# Side-chain requirements of a minibinder against a DUF1934 domain-containing protein

## The target surface

The surface covered by the binder on the DUF1934 domain-containing protein from Eubacteriales consisted mainly of β-strands bearing aliphatic and aromatic side chains, bordered by loops with both polar and hydrophobic residues. The 66-residue minibinder laid a helix across this surface, with further contacts from its own strands and loops. All structures and binding effects described here were computed, and none was measured.

Target sequence, possibly one domain of the protein: MTKDVLISISGLQFEINEDEAIEVISVGDYHYRNEKHYILYEDVVPDENGKDELTKNMIKVGNNIVEITKKGANNVHMVFELGKKNMTLYNTPIGALMIGLNTTSLVVKESEEELLINIEYSLDINYSHVSDCAITIKVKNR

Starting binder: GIIRDSVKVRLPNDDGYIMDFEVVLTDDGFSVELLSSEVELSEAELQENKAIAYFFFQMRQNFRNN

Computed backbone of the complex, before any changes:
């Protein structure tokens, strides 16, 4: 893997009435250290007032665990740990939600030119099951 | 205001009954409105499900190009 990479993430949200998947491609930095993959990228995300804010993101890939951290207009910390339920409090302007991530599958395929991550999980909100979800993360040499 | 994004969010309750919401972001705020519901909602249930709909809108904002 090169230091400069292209990142694509799909399936990270509850999709409703979506006819076509939209692939978001970002440019970022890749590091491999202590047997973990670190992917750093920035994007622009509007806040609750429609004001664009710079967001700093990290994807950390370890053994049977993927962490996604976004810091900016909205703070996100999602932990996908195979065979475990990870809980986090998520604040909205309308109220706080207890988010549960129950990871049922986590597959990481690494080659010299690509890192492919497939995550399957069950999403709970306030202790009730809402959706079964899948995330695909592709990291390619730039 | 000028619309920045809008999305319709379909949520099931614990019994599988469907609620549809619309989330709209403008350049000076947001709104979350119930479009339809297969069940009657208390004020507390409505508020909770509006927050859930907004959460899905935020995930769309956080992980997709605007």
């Amino acid at each position: 893997m090169t230091k400069d990479v292209l990142i694509s993430i799909s399936g990270l949200q509850f999709e409703i009435n979506e006819d076509e998947a939209i692939e978001v491609i970002s440019v970022g930095d890749y590091h491999y250290r202590n047997e973990k993959h670190y992917i750093l990228y920035e994007d622009v995300v509007p806040d609750e007032n429609g004001k664009d804010e710079l967001t700093k993101n990290m994807i950390k890939v370890g053994n049977n665990i993927v962490e996604i951290t976004k810091k900016g207009a909205n703070n996100v910390h999602m932990v996908f740990e195979l065979g475990k339920k990870n809980m986090t409090l998520y604040n909205t302007p309308i109220g706080a939600l207890m988010i549960g991530l129950n990871t049922t599958s986590l597959v990481v395929k690494e080659s010299e030119e690509e890192l492919l991550i497939n995550i399957e999980y069950s999403l709970d909100i306030n202790y009730s099951h809402v959706s079964d979800c899948a995330i695909t993360i592709k990291v390619k040499n730039r | 205001g000028i619309i920045r994004d809008s999305v319709k969010v379909r949520l099931p309750n614990d019994d599988g009954y469907i609620m549809d919401f619309e989330v709209v972001l403008t350049d000076d705020g947001f709104s979350v409105e119930l479009l339809s519901s297969e069940v009657e909602l208390s004020e507390a249930e409505l508020q909770e499900n509006k927050a859930i709909a907004y959460f899905f809108f935020q995930m769309r904002q956080n992980f997709r190009n605007n």

Each trial made one substitution in the parent sequence, meaning the best binder design up to that point. A substitution was carried forward only if predicted affinity rose.

## The helix face

In trial 1, Tyr54His lowered predicted affinity sharply. The tyrosine, on the binder helix, had rested against target Thr92, Pro93 and Ile94, whereas histidine retained only Thr92, suggesting that the smaller, more polar ring covered this patch poorly. The edge of the binder sheet also shifted: its Leu25 left target Glu48 and Gly50, and the backbone hydrogen bond to target Asn49 passed from binder Asp28 to Gly29.

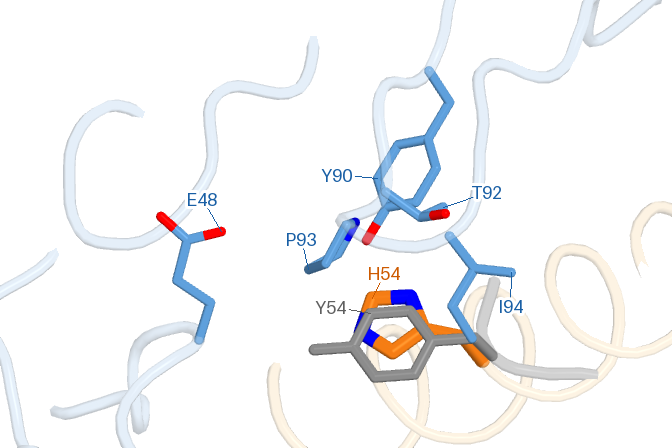
Tyr54His beside target Thr92, Pro93 and Ile94, with the old side chain in gray, the new one in orange and target residues in blue. These views use one predicted model apiece and draw its polar contacts as dashes; only those that persist from model to model count as bonds in the text.

Phe55Met, in trial 2, left predicted affinity essentially unchanged. Methionine kept the ring's contacts with target Tyr90, Leu97, Ile99 and Ile125 and also reached Phe14, so a flexible hydrophobic chain apparently sufficed. The sheet-edge shift of trial 1 recurred, implying that it was not necessarily costly.

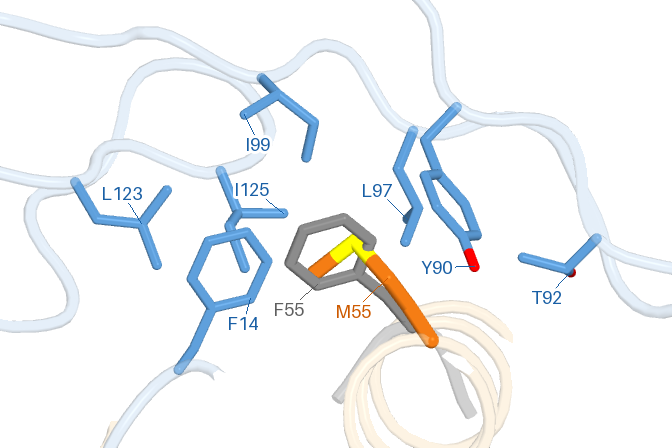
Phe55Met among target Phe14, Tyr90, Leu97, Ile99 and Ile125.

The Glu48Asp variant of trial 3 was expected to be a weaker binder. Glutamate on the binder helix had hydrogen-bonded to target Asn126, but aspartate only grazed target Leu97. With the charge conserved, shorter reach was the likely cause, although a hydrogen bond between binder Asn62 and target Lys70 also disappeared.

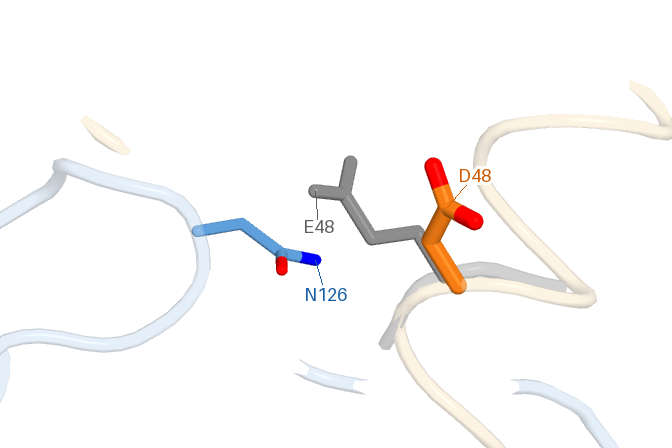
Glu48Asp near target Asn126.

Trial 4 tested Glu48Thr at the same position, and predicted affinity fell. Threonine lay marginally against target Leu97 and Asn126 without forming the hydrogen bond, and the sheet edge shifted again. Like aspartate, it was polar but probably too short.

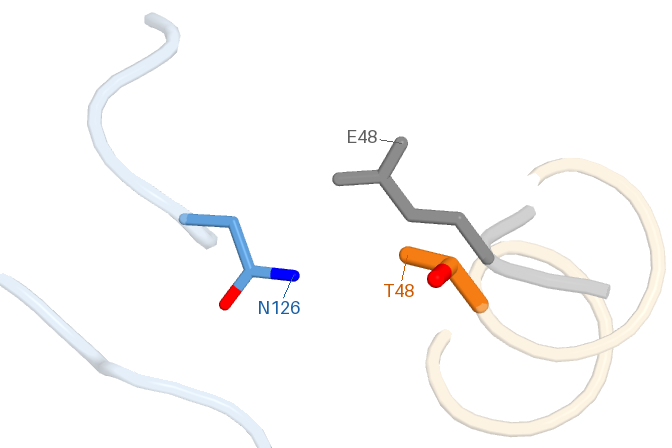
Glu48Thr near target Asn126.

## The binder sheet, its loop and the adjoining helix

With Asp27Pro, in trial 5, predicted affinity was lower. Both residues only brushed target Asn49 and Gly50 from a binder loop, so direct contacts did not explain the result. The sheet edge shifted here too, and proline's restricted backbone may have suited the loop poorly.

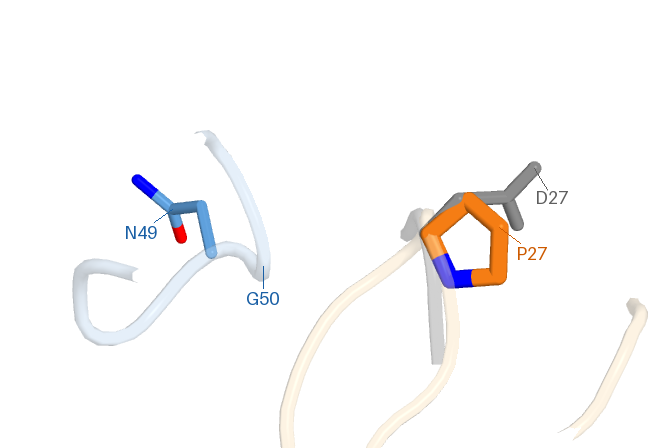
Asp27Pro beside target Asn49 and Gly50.

Trial 6 introduced Ile52Met into the helix, and predicted affinity dropped. Methionine met target Leu97 and Ile125 just as isoleucine had, although binder Phe63 lost contact with target Ile68. The stiffer, branched isoleucine may have filled this hydrophobic site at a lower entropic cost.

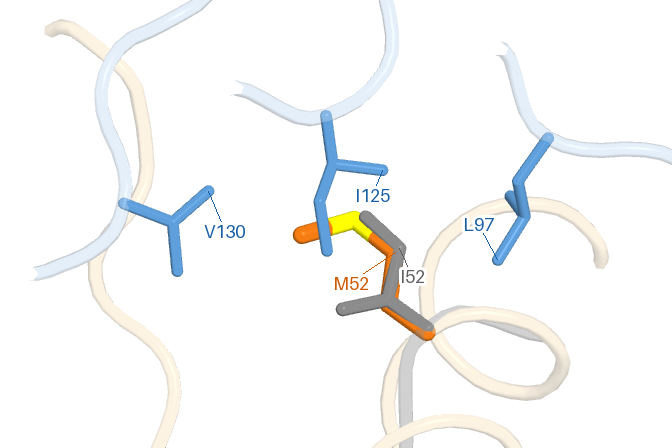
Ile52Met with target Leu97, Ile125 and Val130.

In trial 7, Lys8Ile made no appreciable difference to predicted affinity. This position on the first binder strand remained at the fringe of target Ile16, so the added hydrophobicity apparently found little to bury. Binder Lys50 lost contact with target Ile94 without evident penalty.

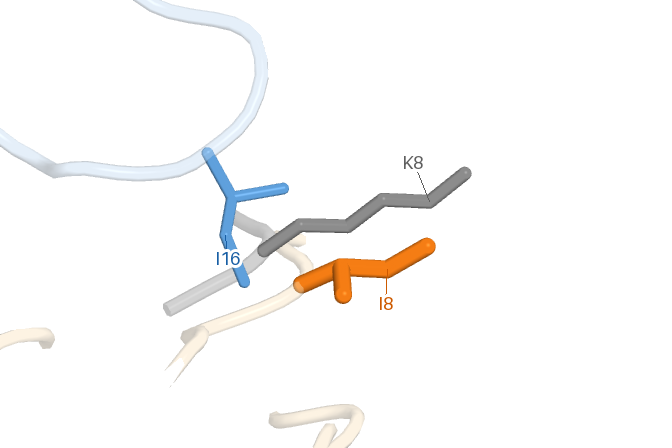
Lys8Ile near target Ile16.

After Met59Ser, in trial 8, predicted affinity stayed about level. The helix methionine had lain against target Tyr90, whereas serine contacted target Phe14 and hydrogen-bonded to its backbone. That bond may have offset the lost packing, which included binder Tyr54 against target Ile94.

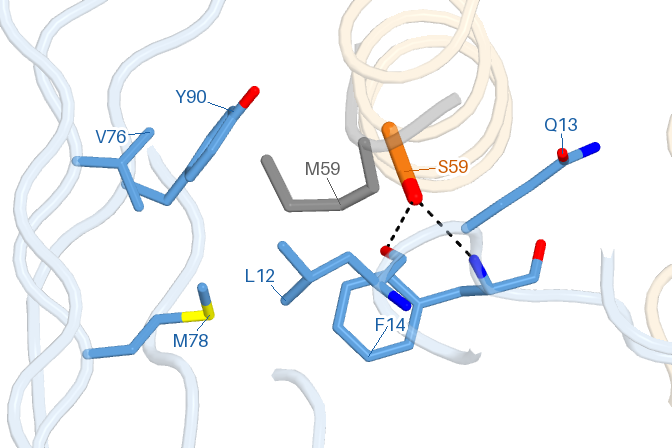
Met59Ser with target Phe14, Met78 and Tyr90.

Gln47Tyr, in trial 9, was expected to give a much weaker binder. The helix glutamine had made only glancing contact with target Ile94. The variant could not be placed reliably on the target, so any explanation, such as a lack of room for the ring, remained conjecture.

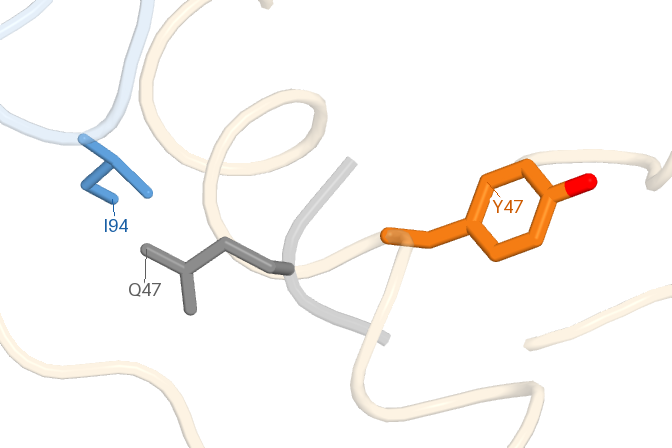
Gln47Tyr near target Ile94, with the variant superimposed on the earlier design's pose.

In trial 10, Arg10Tyr reduced predicted affinity. Either side chain lay against target Ile16, but farther along the first binder strand, Arg4 lost its salt bridge to target Asp52 and its hydrogen bond to the target Gly50 backbone. These distant losses may have outweighed new contacts, including those between binder Phe63 and target Gln13.

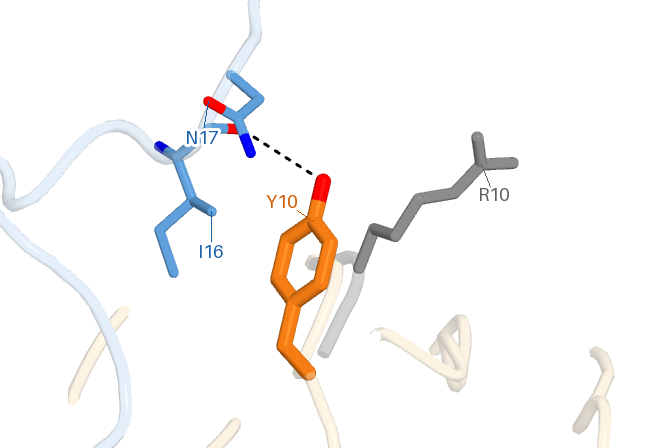
Arg10Tyr beside target Ile16 and Asn17, with the old binder superimposed on the new pose.

Trial 11 made the substitution Phe63Met, and predicted affinity fell. At the end of the helix, phenylalanine had engaged target Leu12, Ile68, Lys70 and Met78. Methionine kept Leu12 but otherwise turned to target Ile9 and Val24, and the sheet edge shifted. Unlike binder position 55, this site seemed to prefer a broad, rigid ring.

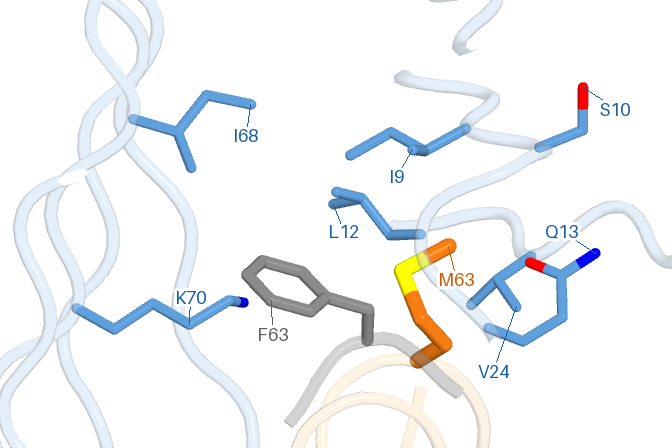
Phe63Met among target Ile9, Leu12, Val24, Ile68 and Lys70.

For Leu25Ser, in trial 12, predicted affinity was far lower. Leucine on the second binder strand had covered target Pro46, Glu48 and Gly50, while serine made no lasting contact. The earlier sheet-edge shifts had all spared the contact with Pro46, which suggested that nonpolar cover of this proline mattered particularly.

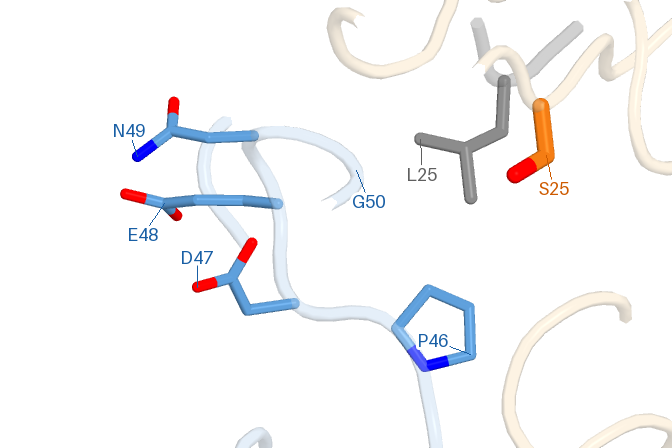
Leu25Ser opposite target Pro46, Glu48 and Gly50.

## The helix and the C-terminal tail

Arg60Tyr, in trial 13, left predicted affinity much as it was. The helix arginine had contacted target Gln13 and formed a salt bridge with Glu18, whereas tyrosine settled against target Ile16, as did binder Val7. Nonpolar contact appeared to compensate for the lost charge pair.

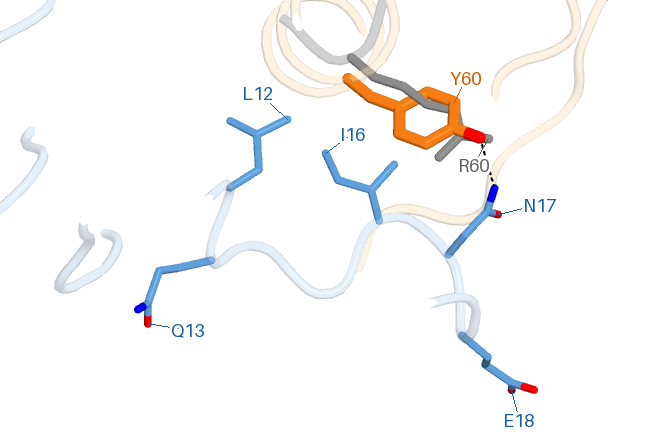
Arg60Tyr with target Gln13, Ile16 and Glu18.

The Met59Ala variant of trial 14 was expected to be a weaker binder. Alanine gave up target Tyr90 and scarcely reached Leu12, and binder Tyr54 again lost target Ile94. Since serine had been tolerated, a small residue here seemed to need a hydrogen bond to make up for the missing bulk.

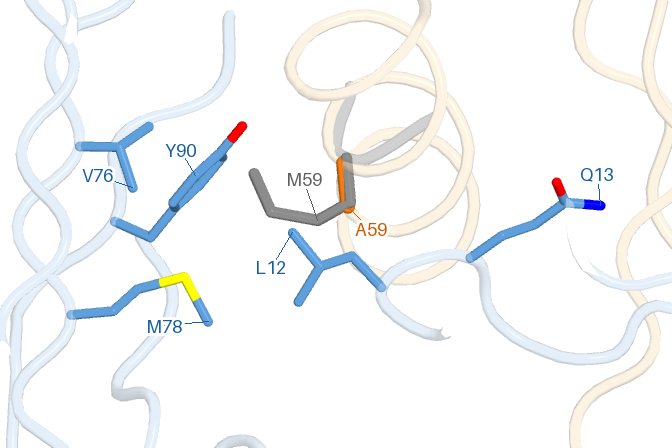
Met59Ala with target Leu12, Met78 and Tyr90.

In trial 15, Arg64Leu lowered predicted affinity. Just beyond the binder helix, leucine preserved the contact with target Ile22 but could not form arginine's salt bridges to target Glu15 and Glu18. Binder Leu25, Asp28 and Tyr54 also lost contacts. A bulky, uncharged side chain may have fitted poorly in these acidic surroundings.

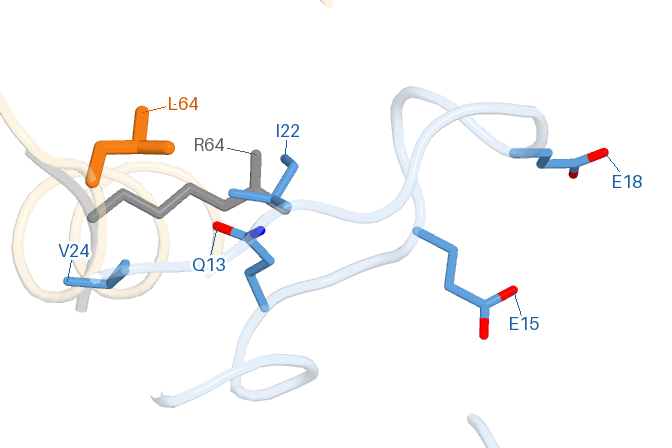
Arg64Leu among target Glu15, Glu18 and Ile22.

In trial 16, Arg64Gly raised predicted affinity. Glycine also gave up both salt bridges and only skimmed target Ile22 and Val24, so the contacts did not account for the gain. The contrast with leucine suggested that removing bulk, or freeing the backbone, let the tail lie more easily against the target. This variant became the parent sequence.

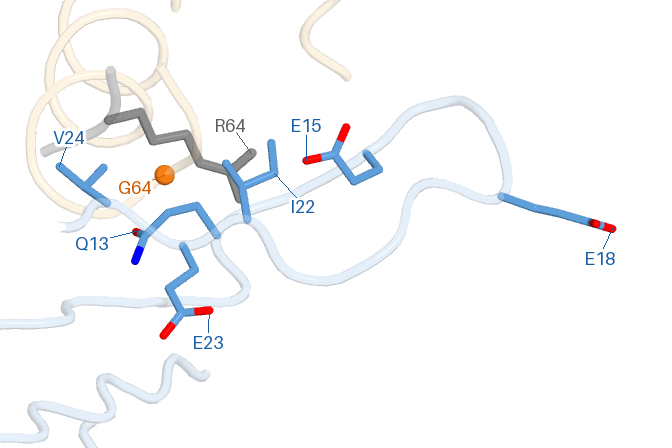
Arg64Gly among target Glu15, Glu18, Ile22 and Val24.

Trial 17 added Tyr54Glu to the new parent sequence, and predicted affinity fell steeply. Glutamate hardly reached target Thr92 and Pro93 and lost Ile94. Binder Leu25 and Asp28 shed contacts, while the first binder strand gained others with target Glu15, Ile16 and Asn17. As with histidine, a smaller, more polar residue seemed unable to replace tyrosine on this largely nonpolar patch.

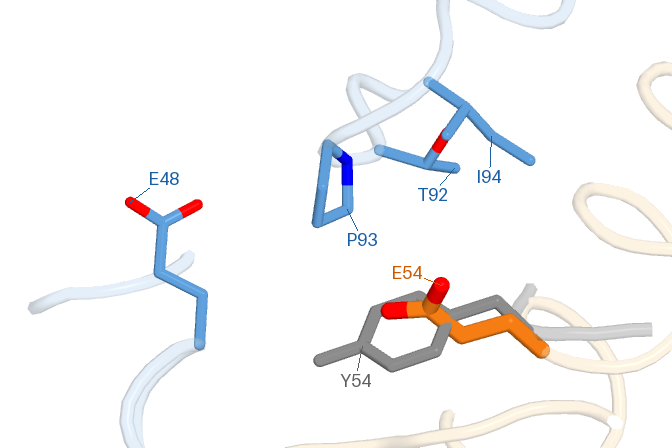
Tyr54Glu beside target Thr92, Pro93 and Ile94.

The Asn65Tyr variant of trial 18 was expected to be a stronger binder. Asparagine in the tail had only brushed target Ile22 and Val24. Tyrosine instead nestled among target Gly11, Leu12, Gln13, Cys133 and Ile135 and hydrogen-bonded to Tyr121, probably gaining from both a buried ring and a satisfied hydroxyl. Target Ile22 also acquired a backbone hydrogen bond with binder Gly64 and a contact with binder Asn66. The substitution joined Arg64Gly in the parent sequence.

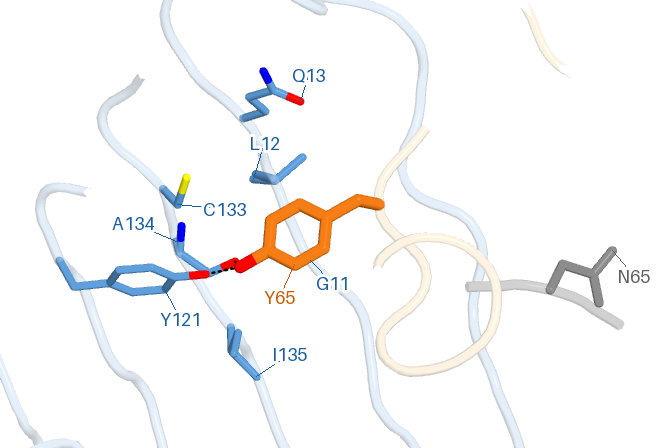
Asn65Tyr among target Gly11, Leu12, Gln13, Tyr121, Cys133 and Ile135, with the old binder superimposed on the new pose.

## The second binder strand

With Thr26Asn, in trial 19, predicted affinity was lower. Neither residue made more than slight contact with target Asn49 and Gly50. However, binder Leu25 lost target Glu48, binder Asp28 its hydrogen bond to target Asn49, and binder Arg10 its contact with target Ile16. Threonine's greater preference for β-strands may have helped to position its neighbors.

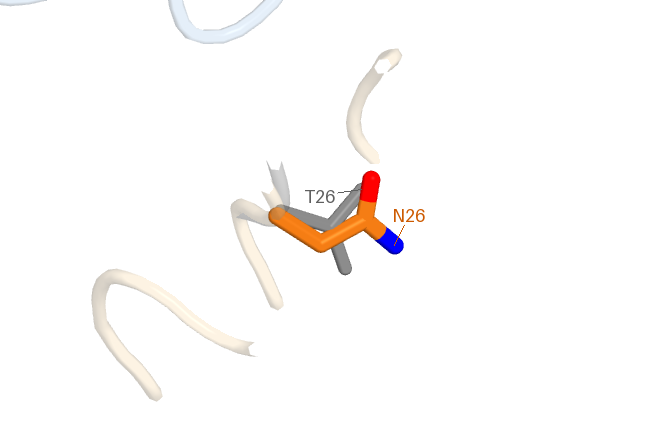
Thr26Asn on the binder, with no target residue close enough to be drawn.

## The interface as a whole

The best design combined Arg64Gly and Asn65Tyr. Its predicted affinity was higher than that of the starting binder, and its interface was modelled with confidence.

Final binder: GIIRDSVKVRLPNDDGYIMDFEVVLTDDGFSVELLSSEVELSEAELQENKAIAYFFFQMRQNFGYN

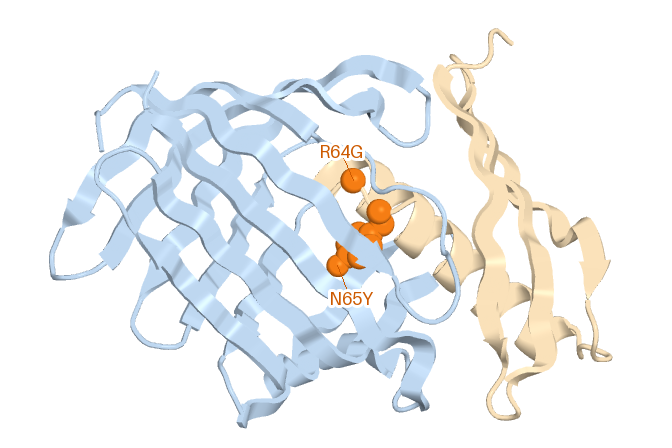
The final complex, with the target in pale blue, the binder in pale orange and the side chains that differ from the start as orange spheres.

The predictions favored a hydrophobic helix face, with binder Tyr54 over target Thr92 and Pro93, branched Ile52 against target Leu97 and Ile125, phenylalanine or methionine at position 55, and aromatic Phe63 near target Ile68 and Met78. Around this core, they favored binder Leu25 over target Pro46 and a glutamate at position 48 long enough to reach target Asn126. In the tail, they preferred glycine at position 64 followed by a tyrosine reaching target Tyr121, although that tyrosine was tested only alongside the glycine.

Binder positions 8 and 60 each tolerated a more hydrophobic residue, and position 59 accepted serine but not alanine. The predictions weighed most heavily against smaller polar replacements at positions 25 and 54 and tyrosine at 47. They also disfavored tyrosine at 10, asparagine at 26, proline at 27 and leucine at 64.